# Substitutions in a minibinder against the thioesterase PaaI

The target was the acyl-coenzyme A thioesterase PaaI from Bacteroidota.

Target sequence: MEQSTSHPAVRSFIRFAGHPFKFSLYLLWKLPIAWLAGVRLQQLEEQQCTIVVPFKWLSQNPFRSTYFACLAMAAEMSTGLMAMMYVRAAAPKRVSMLVTGMEASFTKKATGKTWFTCQDGAAIQAAIARTAASGEPEVLTVNSIGKSQDGTVIASFAITWSFKGKA

Starting binder sequence: SSKEQREAAIEMLEERLKELEAMEKGFEKELKEAGGEEAEEIKEILAFIRQMQEILKNAIAKLKNQ

Computed backbone of the complex, before any changes:
């Protein structure tokens, strides 16, 4: 069903993220380590988000592969942007969000750009909507899959979010 | 080697500097059409961007002089 379930705040956030400079400024101001490392948003939609991490000086480990923390940062961001989008849409209801767990599997050496995609936007929206409506906390585990340019899976992250009502 | 690592660091920082320069140009265009509080906010953003540019320029210069 493709009808008007989209919240205006969701559409506004997606437009903000699509601006050539505004998301980059947001990173520089709020998460400068990600900005400096070159972690960037490639795509944000209601149902999915893709973050790219480069293979450059600040993102490499001593063994000339992508440092796992930069992979984790991108994976978390691919889930966290969608969570932030839906938390904003819950206004005037106030919902906090917090990562409470992360599990990773690394299957290939990352020696080029890696694209992390989370496709769990519907589950994130639903969990936040339930917390906003009920006031009860929600715990949700979502997945972000990192792939190289040719589609090879580099790493998989399962990221657990806690959503709670705020006073 | 340390030379190769230094050159890679310079390249990365130069890419970031180019990004800051593009941001600056974009916000300078917006400033021309802005007034009041919006114009003051853009000026603060530009000051921040220019401060970051200076930091990166100094880091690049230091690396090139090793």
């Amino acid at each position: 069903m493709e009808q008007s379930t989209s919240h205006p705040a969701v559409r506004s956030f997606i437009r903000f993220a699509g601006h050539p400079f505004k998301f980059s400024l947001y990173l520089l101001w709020k998460l400068p380590i990600a900005w400096l490392a070159g972690v960037r948003l490639q795509q944000l939609e209601e149902q999915q988000c893709t973050i790219v991490v480069p293979f450059k000086w600040l993102s490499q480990n001593p063994f000339r592969s992508t440092y796992f923390a930069c992979l984790a940062m991108a994976a978390e961001m691919s889930t966290g942007l969608m969570a932030m989008m839906y938390v904003r849409a819950a206004a005037p209801k106030r919902v906090s969000m917090l990562v409470t767990g992360m599990e990773a599997s690394f299957t290939k050496k990352a020696t080029g750009k890696t694209w992390f995609t989370c496709q769990d936007g519907a589950a994130i929206q639903a969990a936040i909507a339930r917390t906003a409506a009920s006031g009860e906390p929600e715990v949700l585990t979502v997945n972000s899959i990192g792939k190289s340019q040719d589609g090879t899976v580099i790493a998989s992250f399962a990221i657990t979010w806690s959503f709670k009502g705020k006073a | 080697s340390s030379k190769e690592q230094r050159e890679a660091a310079i390249e990365m920082l130069e890419e970031r500097l180019k990004e800051l320069e593009a941001m600056e140009k974009g916000f300078e265009k917006e400033l021309k059409e802005a007034g009041g509080e919006e114009a003051e906010e853009i000026k603060e953003i530009l000051a921040f961007i220019r401060q970051m540019q200076e930091i990166l320029k100094n880091a690049i210069a230091k690396l090139k002089n090793q």

All structures and changes in binding described here were predicted by computation, and none was checked by experiment.

## Step 1: A9W and L56F

Binder A9, on the first helix, lay against target W57, while binder L56, on the second, only grazed target W35. With A9W and L56F, the binder was predicted to be tighter than the starting design, and it became the reference, the design to build on and compare against.

W9 stayed on target W57, F56 rested on target W35 and L36, and binder F27 picked up target H19 and K22. Both larger rings plausibly buried more hydrophobic surface, though this step could not divide the credit.

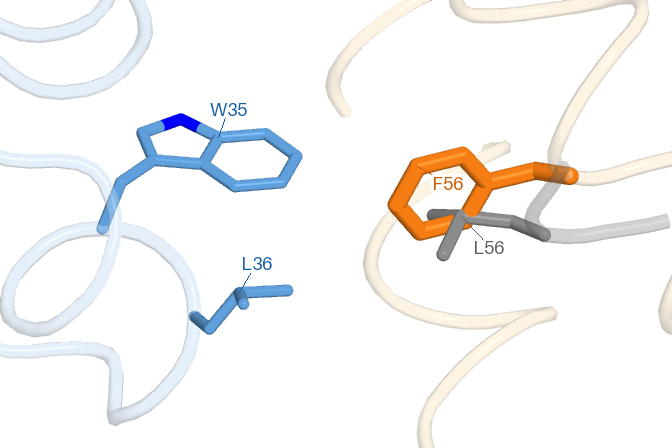
L56F beside target W35 and L36, with the old side chain in gray, the new one in orange and target residues in blue. Each close-up shows one of several predicted models, with close polar atoms joined by dashes; the discussion ignores those that don't recur across predictions.

## Step 2: F56A

F56A removed the binder ring that lay on target W35 and L36. Under this substitution, predicted binding was worse, and the reference kept F56. Alanine made no lasting contact with the target, which suggested that the position needed a large side chain to reach this hydrophobic patch.

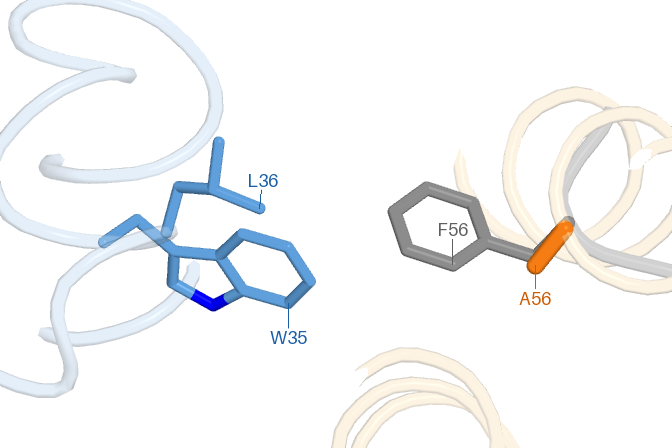
F56A beside target W35 and L36.

## Step 3: Q5E and F27D

Binder Q5 had no regular partner on the target, whereas F27 touched target H19, F21, K22 and L25. Q5E and F27D were predicted to make the design bind far worse, and both were dropped.

The binder could no longer be placed reliably. Putting a short carboxylate where a ring had covered largely nonpolar surface seemed the likelier cause, although Q5E was not tested separately.

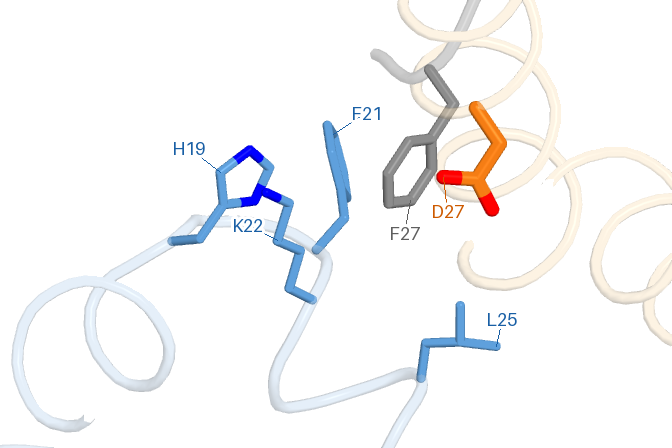
F27D among target H19, F21, K22 and L25.

## Step 4: E11K

E11K reversed the charge of a binder residue that made no consistent contact with the target. Modelled binding was about on par with the reference, which stayed unchanged. The lysine found no partner either, so charge at this position probably mattered little to the interface.

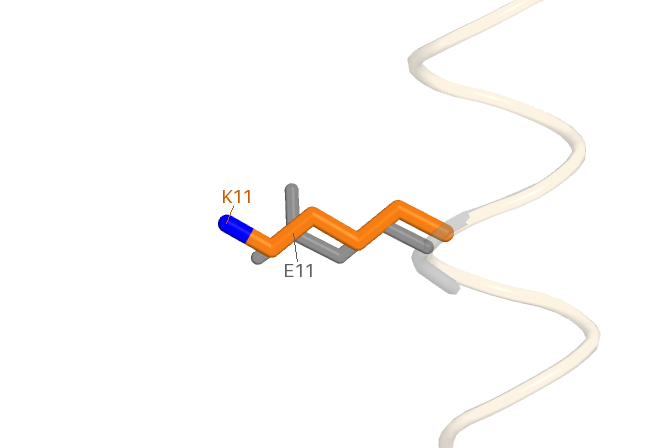
E11K, with no target residue near enough to be drawn.

## Step 5: E15D and F56K

Binder E15 formed a salt bridge with target K56, and the binder's own F56 covered target W35 and L36. Under E15D and F56K, computed binding was far worse, and neither was kept.

No dependable model of the complex emerged. Aspartate may have been too short for the salt bridge, and lysine would have brought a charge to a hydrophobic patch. Either or both could have been responsible.

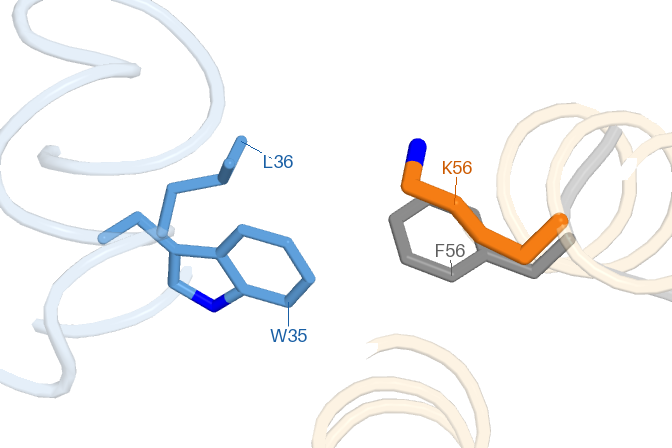
F56K next to target W35 and L36.

## Step 6: A22M and F27E

Binder A22 touched target F21, and F27 spanned target H19, F21, K22 and L25. A22M and F27E made the design bind worse in the prediction, so the reference stood.

M22 remained on target F21. E27 formed a salt bridge with target K22 and still touched L25, but lost H19 and F21. Binder E30 traded its hydrogen bond to target H19 for a salt bridge with K22. Binder E19 gained a hydrogen bond to target W35, and target L25 gained contact with binder M23 while losing binder F48. The new charge pairs apparently failed to replace the aromatic packing, though A22M may have contributed.

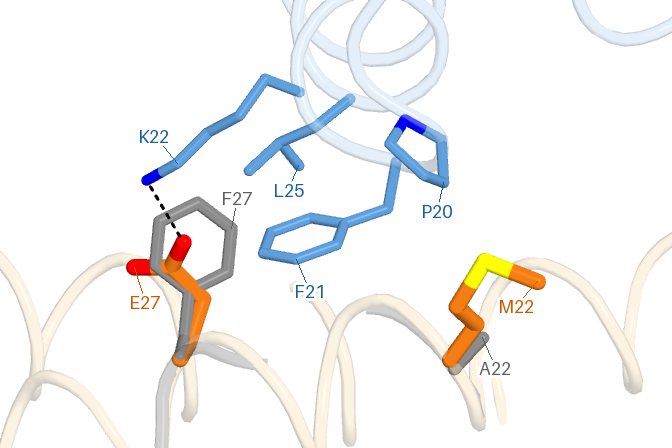
F27E and A22M near target P20, F21, K22 and L25, with the old binder superimposed on the new pose.

## Step 7: W9A and F48Y

Binder W9 rested on target W57, and F48 on target L25 and L28. The variant carrying W9A and F48Y was predicted to bind about as tightly as the reference and was not adopted.

A9 and Y48 kept the same partners, and binder M23 added a contact with target W35. Both substitutions might have been neutral, or their effects might have cancelled.

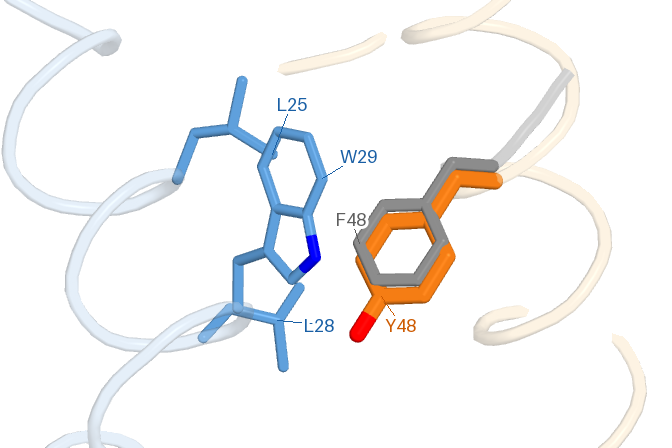
F48Y beside target L25, L28 and W29.

## Step 8: K3E

Binder K3, near the N-terminus, had no stable contact with the target. Under K3E, predicted binding was essentially unaffected, and the reference retained lysine. Glutamate also stayed clear of the target, presumably too far away for the reversed charge to count.

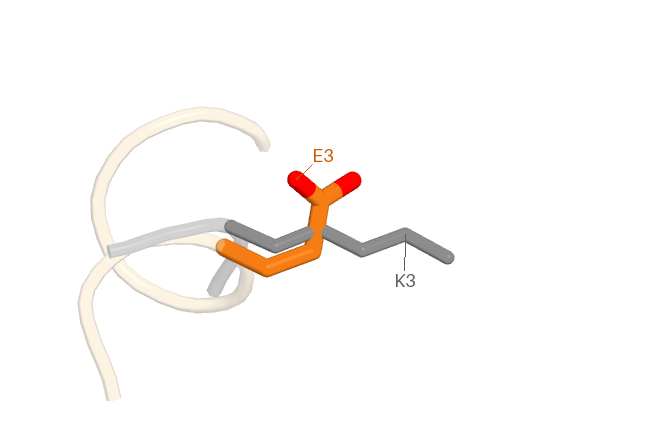
K3E, with no target residue within drawing distance.

## Step 9: M23L

Binder M23 sat against target F21 and S24. M23L was predicted to make the design bind far worse and was discarded.

The change looked conservative, yet it left no trustworthy bound arrangement to inspect. Methionine is slender and flexible, while leucine is shorter and branched, so this site probably required a particular shape as well as hydrophobicity.

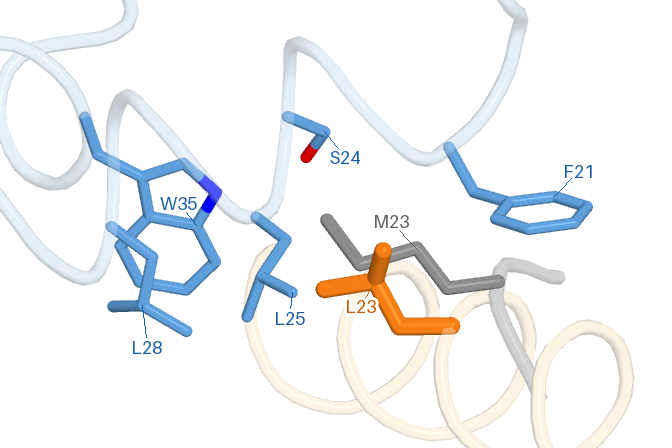
M23L among target F21, S24, L25, L28 and W35.

## Step 10: R16H and E30N

Binder R16 lay along target W35 and L36 and hydrogen-bonded to their backbone, despite the nearby positive charge of target R40. Binder E30 hydrogen-bonded to target H19. With R16H and E30N, modelled binding was far looser than for the reference, and the pair was rejected.

The binder's placement became uncertain. Histidine probably lacked arginine's reach to the target backbone, but a cost from E30N could not be excluded.

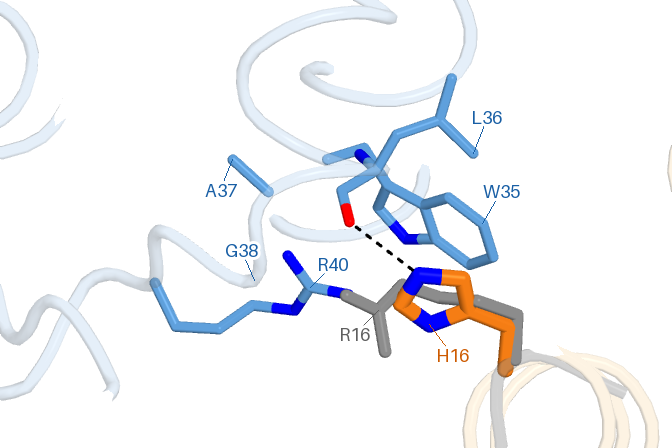
R16H near target W35, L36, A37, G38 and R40.

## Step 11: W9A and M12L

Binder W9 and M12 touched target W57 and L58, respectively. Under W9A and M12L, computed binding was about the same, and the reference did not change.

A9 still met target W57, L12 touched both W57 and L58, and binder E19 gained a hydrogen bond to target W35. Leucine may have made up for packing lost with the large ring.

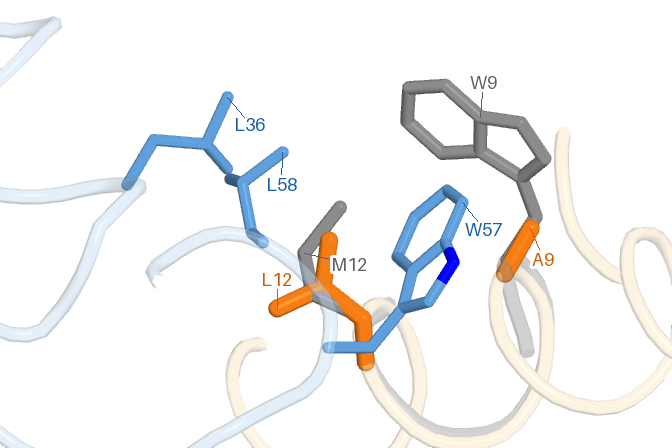
M12L and W9A beside target L36, W57 and L58.

## Step 12: E30N and F48I

Binder E30 held a hydrogen bond to target H19, while F48 covered target L25 and L28. E30N and F48I were predicted to make the design bind far worse, and neither was carried forward.

The complex was too uncertain to yield contacts. Isoleucine may have been a poor substitute for a broad ring over the two leucines. However, E30N was also part of the large loss in step 10, so it remained a suspect too.

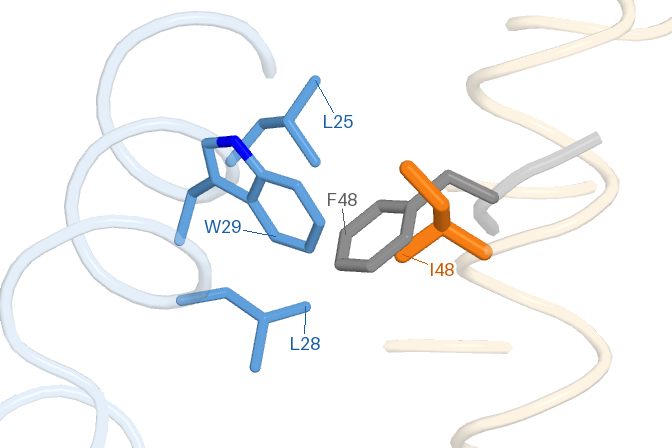
F48I facing target L25, L28 and W29.

## Step 13: M12L

M12L returned alone, replacing the binder methionine that touched target L58 and leaving W9 in place. The binder was predicted to be tighter than the reference and took its place.

L12 kept the contact with target L58, and binder F48 gained one with target W29. The less flexible leucine may have fitted this spot at a lower entropic cost. The result also suggested that W9A had masked a benefit in step 11.

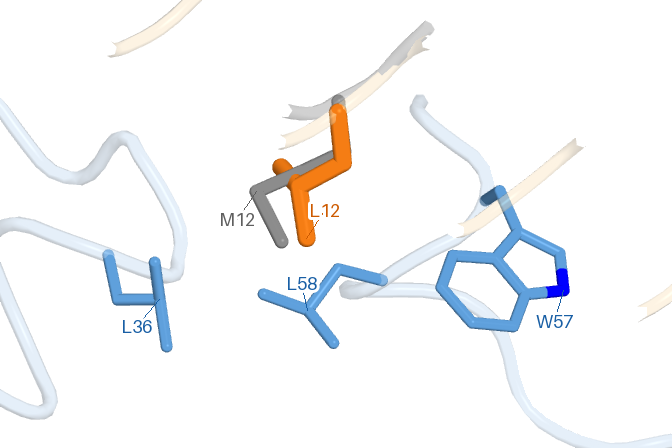
M12L next to target L36, W57 and L58.

## Step 14: W9M and R16V

Binder W9 leaned on target W57, and R16 gripped target W35 and L36 through packing and hydrogen bonds to their backbone. Under W9M and R16V, predicted binding was far worse, so both were set aside.

No convincing docked structure was obtained. A valine side chain cannot donate hydrogen bonds, and this second large loss involving R16 pointed to the arginine, although on both occasions another residue had changed with it.

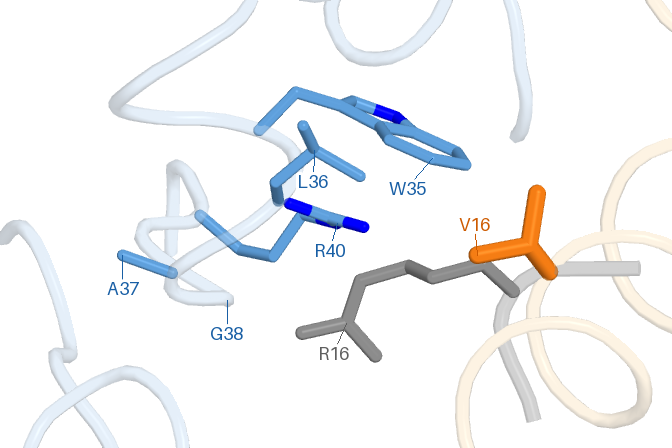
R16V near target W35, L36, A37, G38 and R40.

## Step 15: E19Y and M23T

Binder E19 hydrogen-bonded to target S24 and W35, lay against that tryptophan and formed a salt bridge with target R40. Binder M23 touched target F21 and S24. E19Y and M23T made the design bind far worse in the model, and the reference was retained.

Y19 touched target F21, S24 and W35 but made none of glutamate's polar interactions, and T23 met target F21 and L25. Binder R16 lost its hydrogen bond to the target L36 backbone and now lay near target K56 instead of R40. Binder I49 replaced I45 against target L25. The lost polar network and the smaller residue at 23 were both plausible causes.

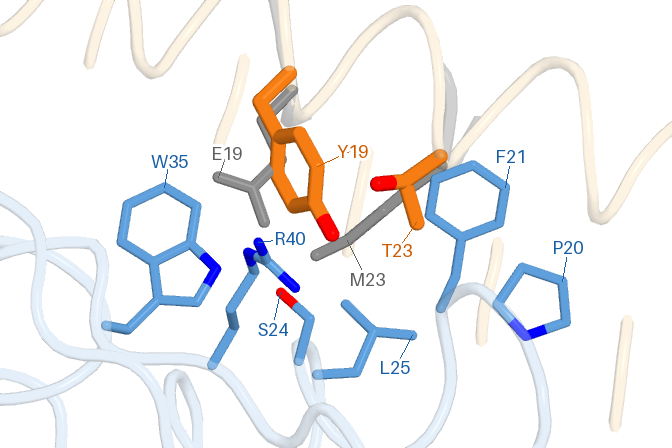
E19Y and M23T among target P20, F21, S24, L25, W35 and R40.

## Step 16: F48Y

F48Y added a hydroxyl to the binder ring lying on target L25, L28 and W29. Computed binding was tighter than for the reference, and this variant became the new one.

Y48 kept target L25 and L28, lost W29 and showed no new hydrogen bond, so the contacts did not explain the gain. It did suggest that the two substitutions in step 7 had offset each other.

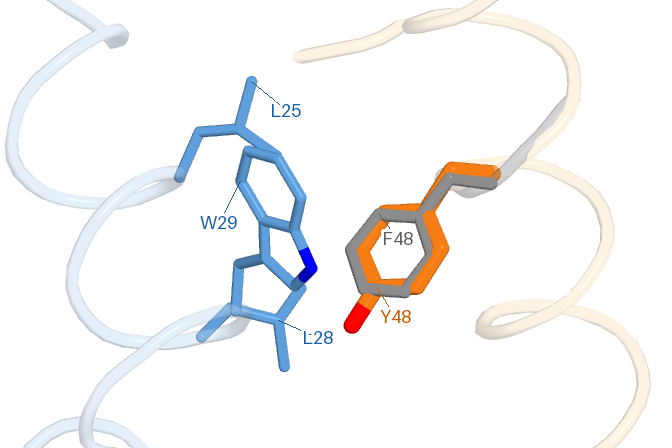
F48Y against target L25, L28 and W29.

## Step 17: W9A

W9A, now on its own, removed the binder indole that rested on target W57. Under this substitution, modelled binding was worse, and W9 stayed.

Alanine still touched target W57, but a methyl group presumably buried much less of it. This supported the idea that W9A had hidden the benefits of its companions in steps 7 and 11.

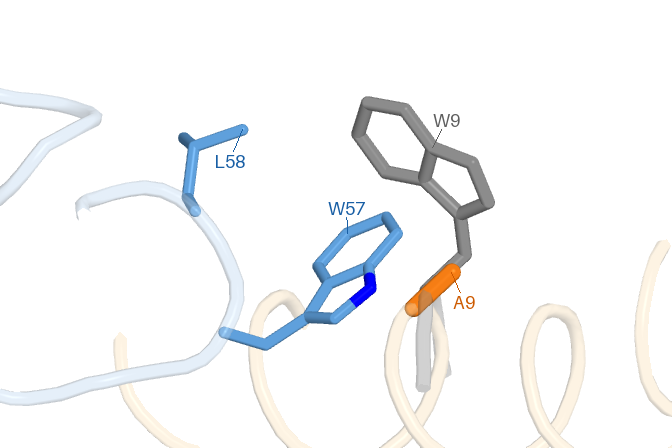
W9A beside target W57 and L58.

## Step 18: I45F and M52Q

On the binder's second helix, I45 touched target L25 and M52 touched target L28. I45F and M52Q were predicted to make the design bind better, and both entered the reference.

F45 reached target K22 as well as L25, while Q52 stayed on L28. Binder M23 and I49 gained contact with target L25 as binder F27 lost it, and binder A22 left target F21. Repacking around the new ring was a reasonable explanation, but neither substitution was tested alone.

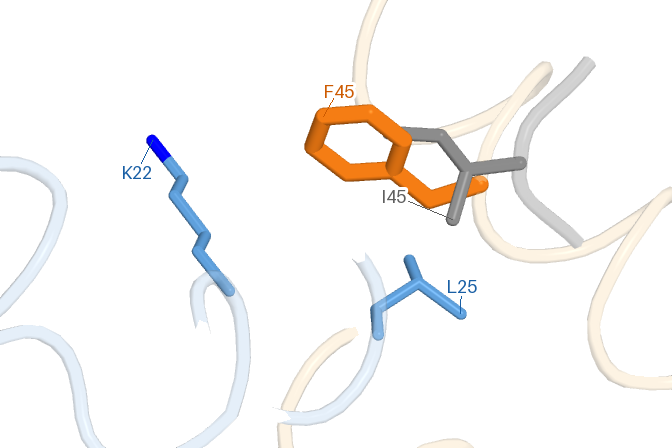
I45F next to target K22 and L25.

## Step 19: Q53I

Binder Q53 had no persistent contact with the target. With Q53I, predicted binding was roughly level with the reference, and the substitution was not kept. Isoleucine did not engage the target either, so its hydrophobicity probably went unused. Binder A22 regained target F21 without evident benefit.

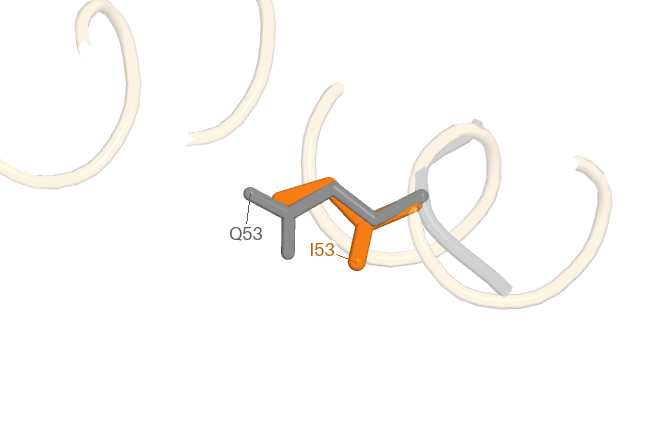
Q53I, with no target residue close enough to show.

## The final design

The best design was the reference from step 18, carrying A9W, M12L, I45F, F48Y, M52Q and L56F. It was predicted to bind far better than the starting binder, and its interface was modelled with confidence.

Final binder sequence: SSKEQREAWIELLEERLKELEAMEKGFEKELKEAGGEEAEEIKEFLAYIRQQQEIFKNAIAKLKNQ

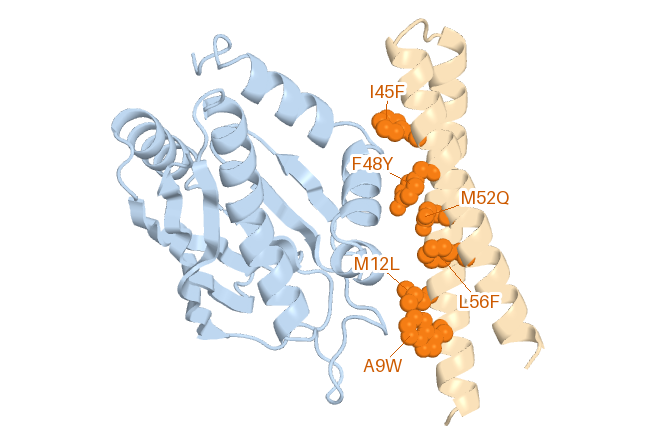
The whole final complex, with the target in pale blue, the binder in pale orange and the side chains that differ from the start as orange spheres.

## What the target wanted from a binder

The predictions favored broad hydrophobic coverage from both helices. On the first, this meant tryptophan at binder position 9 against target W57, leucine at 12 against target W57 and L58, methionine at 23 against target F21, S24 and L25, and phenylalanine at 27 against target H19, F21 and K22. On the second, it meant tyrosine at 48 over target L25, L28 and W29, and phenylalanine at 56 on target W35. Binder F45 and Q52 were favored as a pair.

The favored designs also kept long charged side chains: binder E15 for target K56, R16 for the backbone of target W35 and L36, E19 for target S24 and R40, and E30 for target H19. Each was changed only alongside another residue, so its individual importance remained an inference.

The predictions argued against alanine at binder positions 9 and 56, and strongly against leucine at 23. Paired substitutions also cautioned against charge at 27 or 56 and against removing the ring at 48. Changes at 3, 11 and 53, which lay off the interface, made little difference to predicted binding.